# Swapping side chains in a nanobody against an OmpA-like domain

Target, an OmpA-like domain-containing protein from a Bacteroidales bacterium: MDILTSNPNISIELSAHTDFVGNNQSNKVLSERRAQAVVDYLVSKGIARARLTSVGYGEEKPFVVDAVAAKKYPFLKENDILTEEFVSKLTPEQQEQANQINRRTEFRVLTTTYQ

Starting nanobody, numbered sequentially along the chain: QVQLVESGGGLVQAGDSLRLSCAASGRTSGILLVAWFRQAPGKEREFVAAIVVIIGFPYYADSVRGRFTISKDNAKNTVNLRMNSLKSEDTAIYYCAAHVGLSVRLTADGSLDLYWGQGTQVTVSS

Modelled complex:
Amino acid sequence: MDILTSNPNISIELSAHTDFVGNNQSNKVLSERRAQAVVDYLVSKGIARARLTSVGYGEEKPFVVDAVAAKKYPFLKENDILTEEFVSKLTPEQQEQANQINRRTEFRVLTTTYQ
Amino acid sequence: QVQLVESGGGLVQAGDSLRLSCAASGRTSGILLVAWFRQAPGKEREFVAAIVVIIGFPYYADSVRGRFTISKDNAKNTVNLRMNSLKSEDTAIYYCAAHVGLSVRLTADGSLDLYWGQGTQVTVSS
């Protein structure tokens, strides 16, 4: 199950996201620091830094609700977008749940084909 | 098609350690993340730990952080959960689960699109 070690052409993009608590610029910086911390951890475990791309999006890419989240949270429907405006209309408990969903780390496999 | 088989469950005493293993078969090359969940009697299934397998990045629920360790064994093609300092509240059916795809998101609520194993019972007696 270690494709990265067996496949030297594969790299990983990782992105960090925040909720809307705080301001946009602070959340961008915070998410960038979180992404970099994950990169530093992976480098310490032997992953070459050149194989890792990190991005902090702050609050700029709110979560788009999928079927799994819609099943778990009855107040959400598939394709709802957890924007600040959408979340602001929720009850305080629902807002915290939506904020937890927006606070996420994503990993995406990239390949370098035909180099 | 991905099939997951858990092993290593059993009856232990509080304070003991136990090691669970998850073996995957079928179209395993697409597995990006493997996770452990557990379900105690009368409770909802809850997230325990996950690992992004191609880079070895671990993620833990707060209730187990520091006591449990998730890891991959590339030689055996398994994902393992080492459970130390077990408590009676750790008693549950433990499920291995896998996310297949080119991207995965990790959230605190454990919302993932997963293939599921059949589960292995862990019982911690005092």

Nothing here is measured: all structures and effects on binding are computed predictions.

## The CDR3 strand and neighbouring CDR2

Does p.Val53Phe/p.Leu106Tyr/p.Thr107Ile make this binder stickier to the target? Binder Val53 grazes target Met1. In CDR3, Leu106 pairs its backbone with target Thr105 and rests on Phe107, while binder Thr107 meets target Ile101 and Arg104.

No, it is predicted to be less sticky than the starting design, which remains the current lead. The candidate cannot be placed reliably, so crowding by the new rings is only a guess.

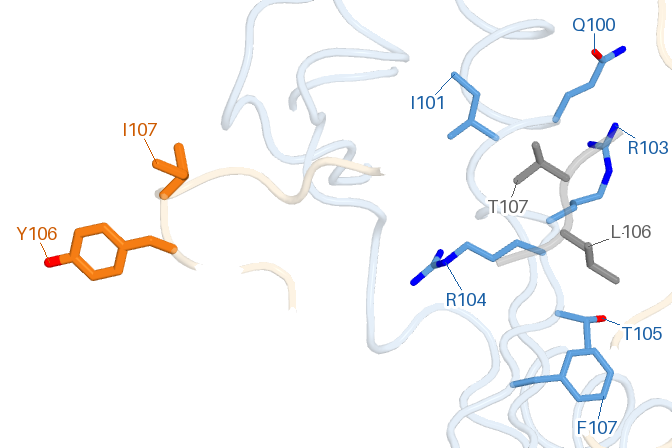
The p.Leu106Tyr/p.Thr107Ile swaps laid onto the earlier pose, with old side chains gray, new ones orange and target residues, including Ile101, Arg104, Thr105 and Phe107, blue. The close-ups each come from a single predicted structure, whose polar contacts are dashed; some don't hold up in repeat predictions, and the text doesn't count them.

What happens to binding in the p.Val52Ile/p.Ser103Arg variant? Binder Val52 lies against target Phe107, and binder Ser103 against target Arg108.

Predicted binding goes down, and the swaps are dropped. No dependable complex emerges, though placing one arginine beside another may cause repulsion.

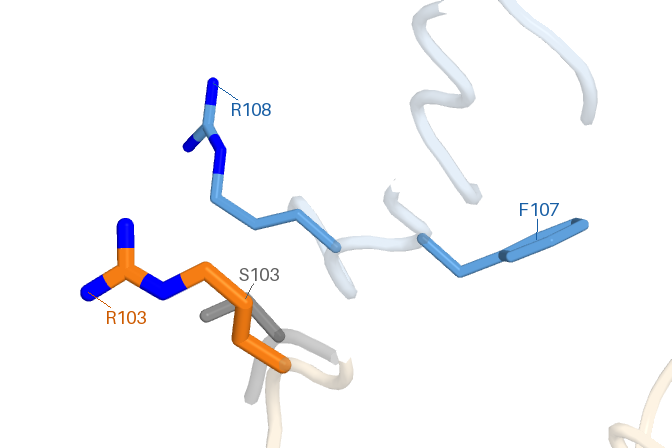
The p.Ser103Arg swap with target Phe107 and Arg108.

True or false: compared with the current lead, p.Ser103Arg/p.Thr107Asn changes binding very little? Binder Ser103 touches target Arg108, and binder Thr107 touches target Ile101 and Arg104.

False; modelled binding deteriorates, and the lead stands. The new contacts are uncertain. Arg103 in the binder is again a suspect, but it does not arrive alone.

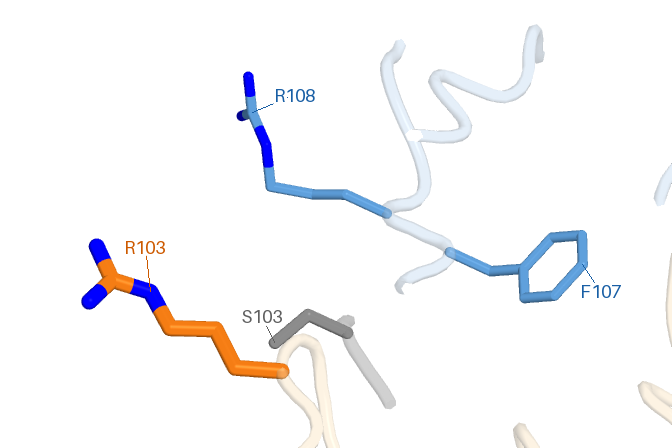
The p.Ser103Arg swap laid onto the earlier pose, with target Phe107 and Arg108.

Does p.Ser29Ile/p.Val52Leu/p.Leu102Gln make the binder stickier? Its Ser29, in CDR1, has no lasting target contact. Its Val52 meets target Phe107, and its Leu102 both leans on target Val109 and hydrogen-bonds to it, backbone to backbone.

No, it is expected to be less sticky and is set aside. Its placement is unresolved. Both larger replacements for binder Val52 appear in losing candidates, which may indicate limited room.

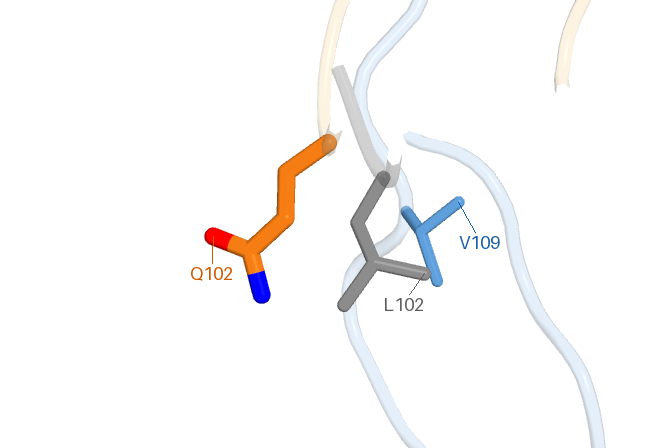
The p.Leu102Gln swap with target Val109.

What happens to binding with p.Phe57Trp/p.Arg105Lys/p.Leu112Ala? Binder Phe57 nestles among target Val38, Tyr41, Leu42 and Phe107. Binder Arg105 lies along target Phe63 and Glu106 and forms a salt bridge with Asp66, while binder Leu112 brushes target Val68.

It is predicted to fall, leaving the lead unchanged. Tryptophan may be too bulky, or lysine too short, but there is no trustworthy structure to check either idea.

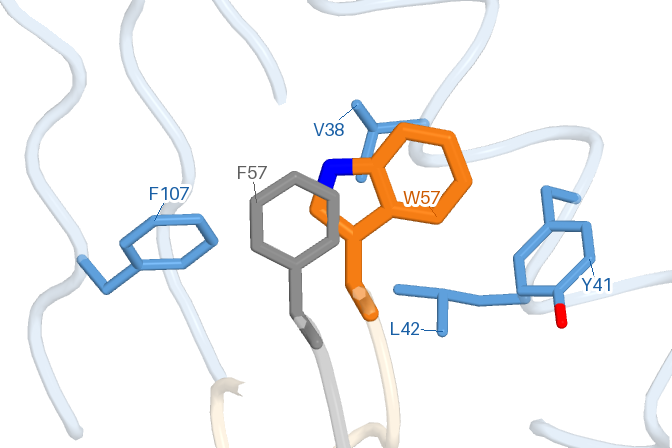
The p.Phe57Trp swap with target Val38, Tyr41, Leu42 and Phe107.

True or false: p.Val53Leu/p.Ser103Arg/p.Asp109Glu makes little difference to binding? Binder Val53 skims target Met1, and binder Ser103 contacts target Arg108. Binder Asp109 has a backbone hydrogen bond to target Lys72, and both touches and hydrogen-bonds to target Tyr73.

False; computed binding deteriorates, so the starting design stays. The binding geometry is unclear, although a longer acid could disturb those hydrogen bonds.

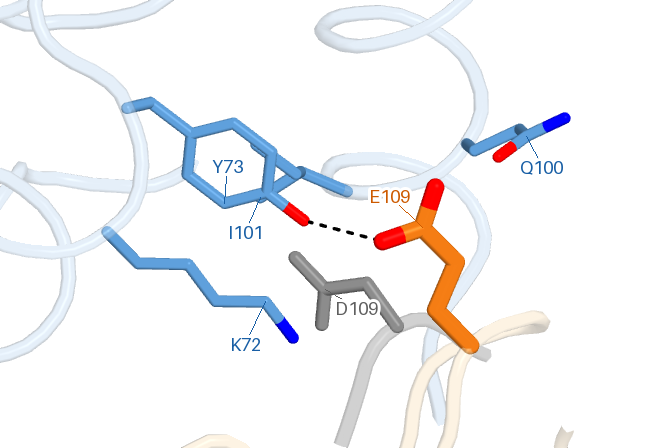
The p.Asp109Glu swap with target Lys72, Tyr73, Gln100 and Ile101.

## The hydrophobic patch and the strand edge

Does p.Ile55Val/p.Gly110Ile make the binder stickier? Its Ile55 sits against target Ile12, Leu42 and Phe107, while its Gly110 has no consistent partner.

Yes, it is predicted to be stickier and becomes the current lead. Binder Val55 keeps target Leu42 and Phe107, and binder Ile110 still finds no steady contact. Nearby, binder Asp109 trades its backbone hydrogen bond to target Lys72 for close contact and a salt bridge, while binder Thr107 loses target Ile101. Replacing a flexible glycine may reposition the loop to favor that charge pair, but neither swap is tested alone.

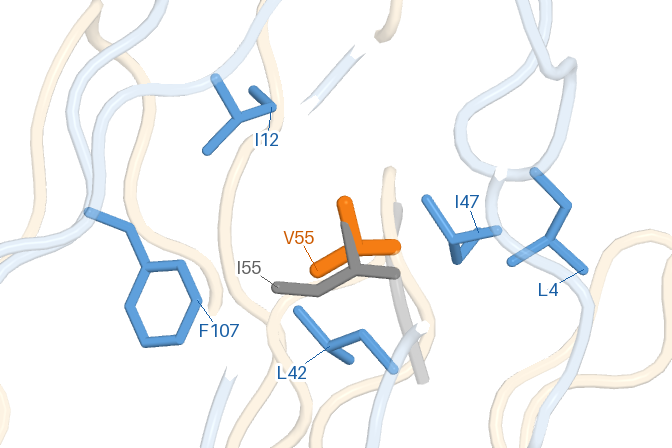
The p.Ile55Val swap with target Leu4, Ile12, Leu42, Ile47 and Phe107.

What happens to binding in the p.Leu102Asn/p.Arg105Tyr/p.Leu106Ile variant? Binder Leu102 and Leu106 pair with the backbones of target Val109 and Thr105, and rest on target Val109 and Phe107, respectively. Binder Arg105 touches target Phe63 and Glu106 and pairs its charge with Asp66.

Predicted binding goes up, and all three swaps join the lead. Binder Asn102 and Ile106 keep the backbone bonds but lose the leucines' packing. Binder Tyr105 covers target Phe63, Asp66 and Glu106 and hydrogen-bonds to Asp66, and binder Thr107 shifts from target Arg104 to Ile101. A ring with a polar tip plausibly suits this mixed aromatic and acidic surface, though the gain belongs to the whole set.

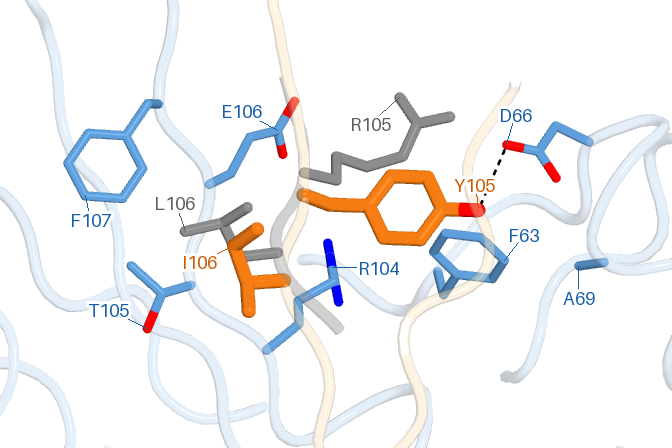
The p.Arg105Tyr/p.Leu106Ile swaps with target Phe63, Asp66, Thr105, Glu106 and Phe107.

True or false: compared with the current lead, p.Phe57Leu/p.Val104Ile/p.Ile106Met changes binding very little? Binder Phe57 contacts target Val38, Tyr41, Leu42 and Phe107. Binder Val104 lies on target Phe107 and pairs with its backbone, while binder Ile106 pairs with target Thr105.

False; modelled binding deteriorates sharply, and the lead holds. With no reliable placement, the cause is speculative: leucine may underfill the patch, or the other swaps may strain the strand pairing.

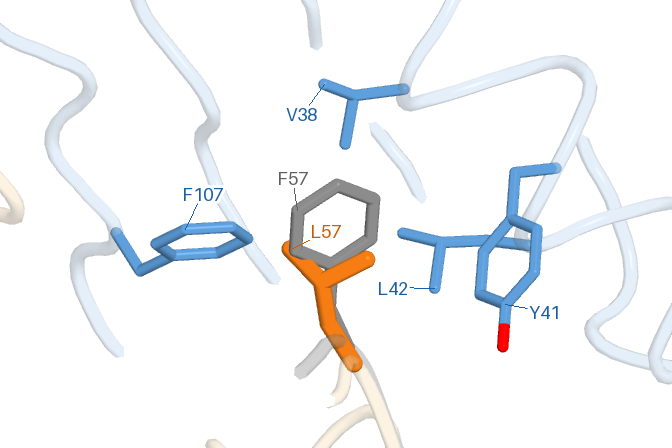
The p.Phe57Leu swap with target Val38, Tyr41, Leu42 and Phe107.

Does p.Val55Pro/p.Ile106Pro/p.Leu112Phe make the binder stickier? In the current lead, Val55 reaches target Ile12 as well as Leu42 and Phe107. Binder Ile106 bonds to the backbone of target Thr105, and binder Leu112 grazes target Val68.

No, it is predicted to be far less sticky and is discarded. Its contacts cannot be assigned. Proline lacks an amide hydrogen and restricts the backbone, so it may disrupt the CDR3 strand or reshape CDR2.

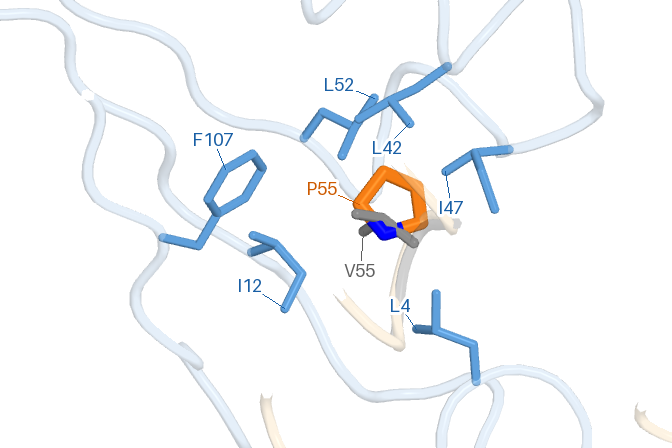
The p.Val55Pro swap laid onto the earlier pose, with target Ile12, Leu42 and Phe107.

## The surface around target Asp66 and Lys72

What happens to binding with p.Gly56His/p.Tyr105Met/p.Ala108Leu? Binder Gly56 and Ala108 just reach target Tyr41 and Gln100, respectively. Binder Tyr105 spans target Phe63, Glu106 and its hydrogen-bond partner Asp66.

It is computed to drop steeply, and nothing is kept. Binder His56 brushes target Asp2 and Tyr41, and binder Leu108 settles against target Gln100. Binder Met105 meets target Phe63 and Arg104 but loses Asp66 and Glu106, while binder Val104 loses its packing with target Phe107. These losses probably outweigh the added contact.

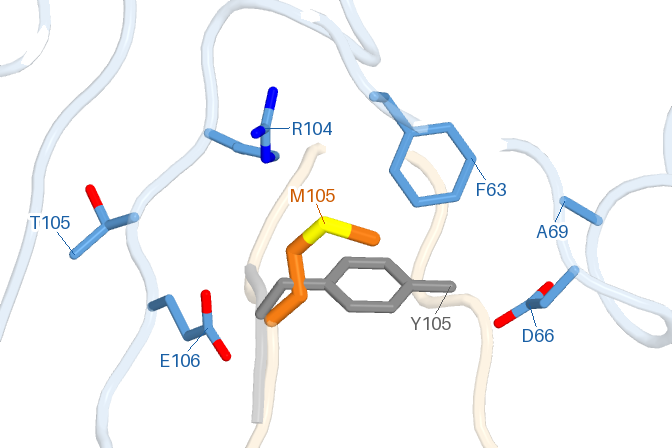
The p.Tyr105Met swap with target Phe63, Asp66, Arg104 and Glu106.

True or false: p.Val55Ile/p.Asp109Lys leaves binding much as it is? Binder Val55 touches target Ile12, Leu42 and Phe107. Binder Asp109 has a salt bridge to target Lys72 and a hydrogen bond to target Tyr73.

False; predicted binding deteriorates greatly, and the lead remains. The restored isoleucine keeps valine's partners, but binder Lys109 only skims target Lys72, Tyr73, Gln97 and Gln100. Binder Tyr105 also loses packing against target Asp66. Charge reversal beside a target lysine is the likelier cause, although it is not isolated.

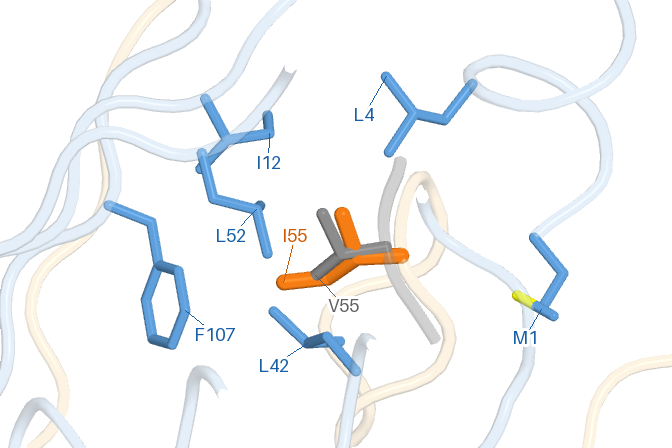
The p.Val55Ile swap with target Ile12, Leu42 and Phe107.

## The target's Tyr41 helix and the CDR3 flanks

Does p.Phe57Met/p.Ser111Gly/p.Leu112Ile make the binder stickier? Its Phe57 occupies the patch of target Val38, Tyr41, Leu42 and Phe107. Its Ser111 lightly contacts target Val68, Lys72 and Tyr73, and its Leu112 grazes the same valine.

No, it is expected to be much less sticky, so the lead is unchanged. Binder Met57 reaches the same patch, Gly111 only brushes target Val68, and binder Ile112 has no stable partner. Packing also disappears between binder Val104 and target Phe107, and between binder Tyr105 and target Asp66. Losing a rigid ring while adding a flexible glycine may loosen the interface.

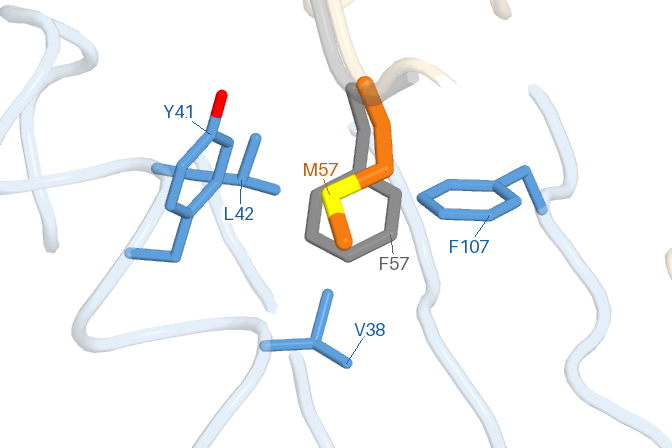
The p.Phe57Met swap with target Val38, Tyr41, Leu42 and Phe107.

What happens to binding in the p.Phe57Tyr/p.Ser111Asn variant? Binder Phe57 sits in that same patch, and binder Ser111 skims target Val68, Lys72 and Tyr73.

Modelled binding goes up, making this the current lead. Binder Tyr57 retains the ring's partners, while Asn111 lies against target Lys72 and hydrogen-bonds to it. Preserving aromatic packing while adding a polar bond may explain the pair's gain.

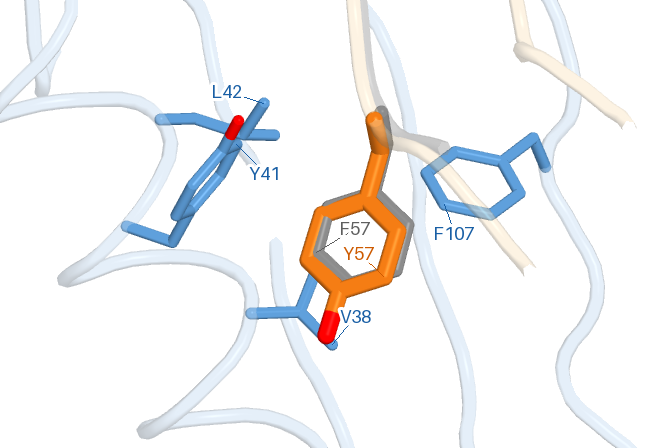
The p.Phe57Tyr swap with target Val38, Tyr41, Leu42 and Phe107.

True or false: compared with the current lead, p.Gly56Glu/p.Ser103Arg/p.Thr107Asn changes binding very little? Binder Gly56 grazes target Tyr41, while binder Ser103 and Thr107 rest on target Arg108 and Ile101, respectively.

False; predicted binding deteriorates severely, and the swaps are dropped. Binder Glu56 still only grazes target Tyr41. Binder Arg103 keeps target Arg108 and adds a salt bridge to Glu106. Binder Asn107 touches target Ile101 and Arg104 and hydrogen-bonds to the isoleucine's backbone. However, binder Tyr105 and Asn111 lose packing against target Asp66 and Lys72, respectively. This exchange of contacts does not readily explain so large a decline.

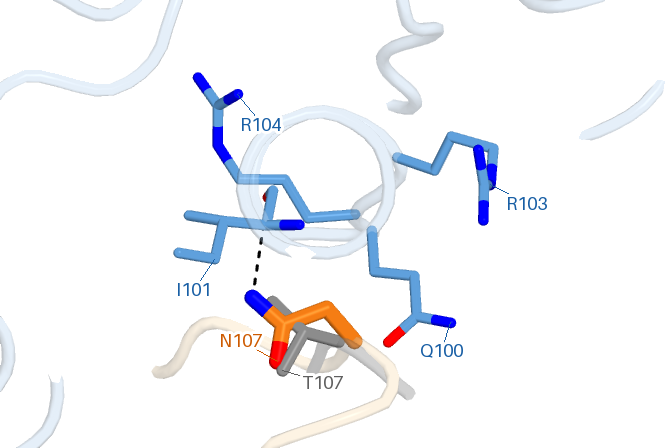
The p.Thr107Asn swap with target Gln100, Ile101, Arg103 and Arg104.

## The whole interface

The best design carries p.Ile55Val/p.Phe57Tyr/p.Leu102Asn/p.Arg105Tyr/p.Leu106Ile/p.Gly110Ile/p.Ser111Asn. Its interface is modelled with confidence, and it is predicted to bind far better than the starting nanobody.

Its sequence: QVQLVESGGGLVQAGDSLRLSCAASGRTSGILLVAWFRQAPGKEREFVAAIVVIVGYPYYADSVRGRFTISKDNAKNTVNLRMNSLKSEDTAIYYCAAHVGNSVYITADINLDLYWGQGTQVTVSS

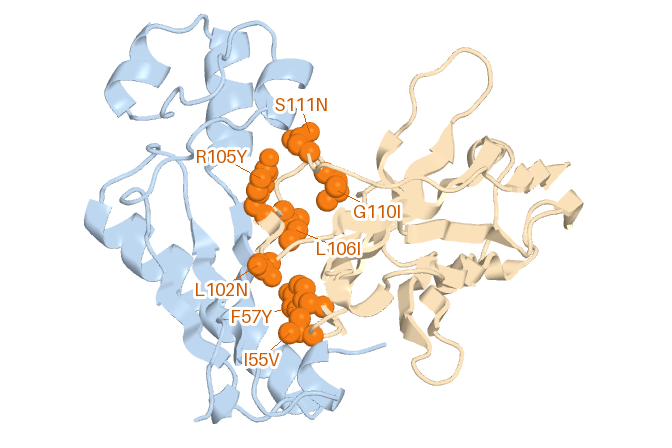
The final complex, with the target pale blue, the binder pale orange and side chains that differ from the start as orange spheres.

The predictions favor a binder that covers the hydrophobic surface around target Phe107 and pairs with the adjoining strand edge. CDR2 supplies aliphatic side chains at 52, 54 and 55 and a single aromatic ring at 57. CDR3 positions 102, 104 and 106 bond through their backbones to target Val109, Phe107 and Thr105, so they need side chains compatible with an extended strand.

Beside this core, the predictions favor binder Tyr105 against target Phe63 and Asp66, and binder Asp109 and Asn111 against target Lys72. The binder's own framework Lys72 keeps a salt bridge with target Asp2.

They argue against proline in the binder's strand, positive charge at 103 or 109, larger residues at 52, 53 or 56, nonaromatic residues or tryptophan at 57, and replacing Thr107. Because every candidate combines swaps, each preference remains an inference.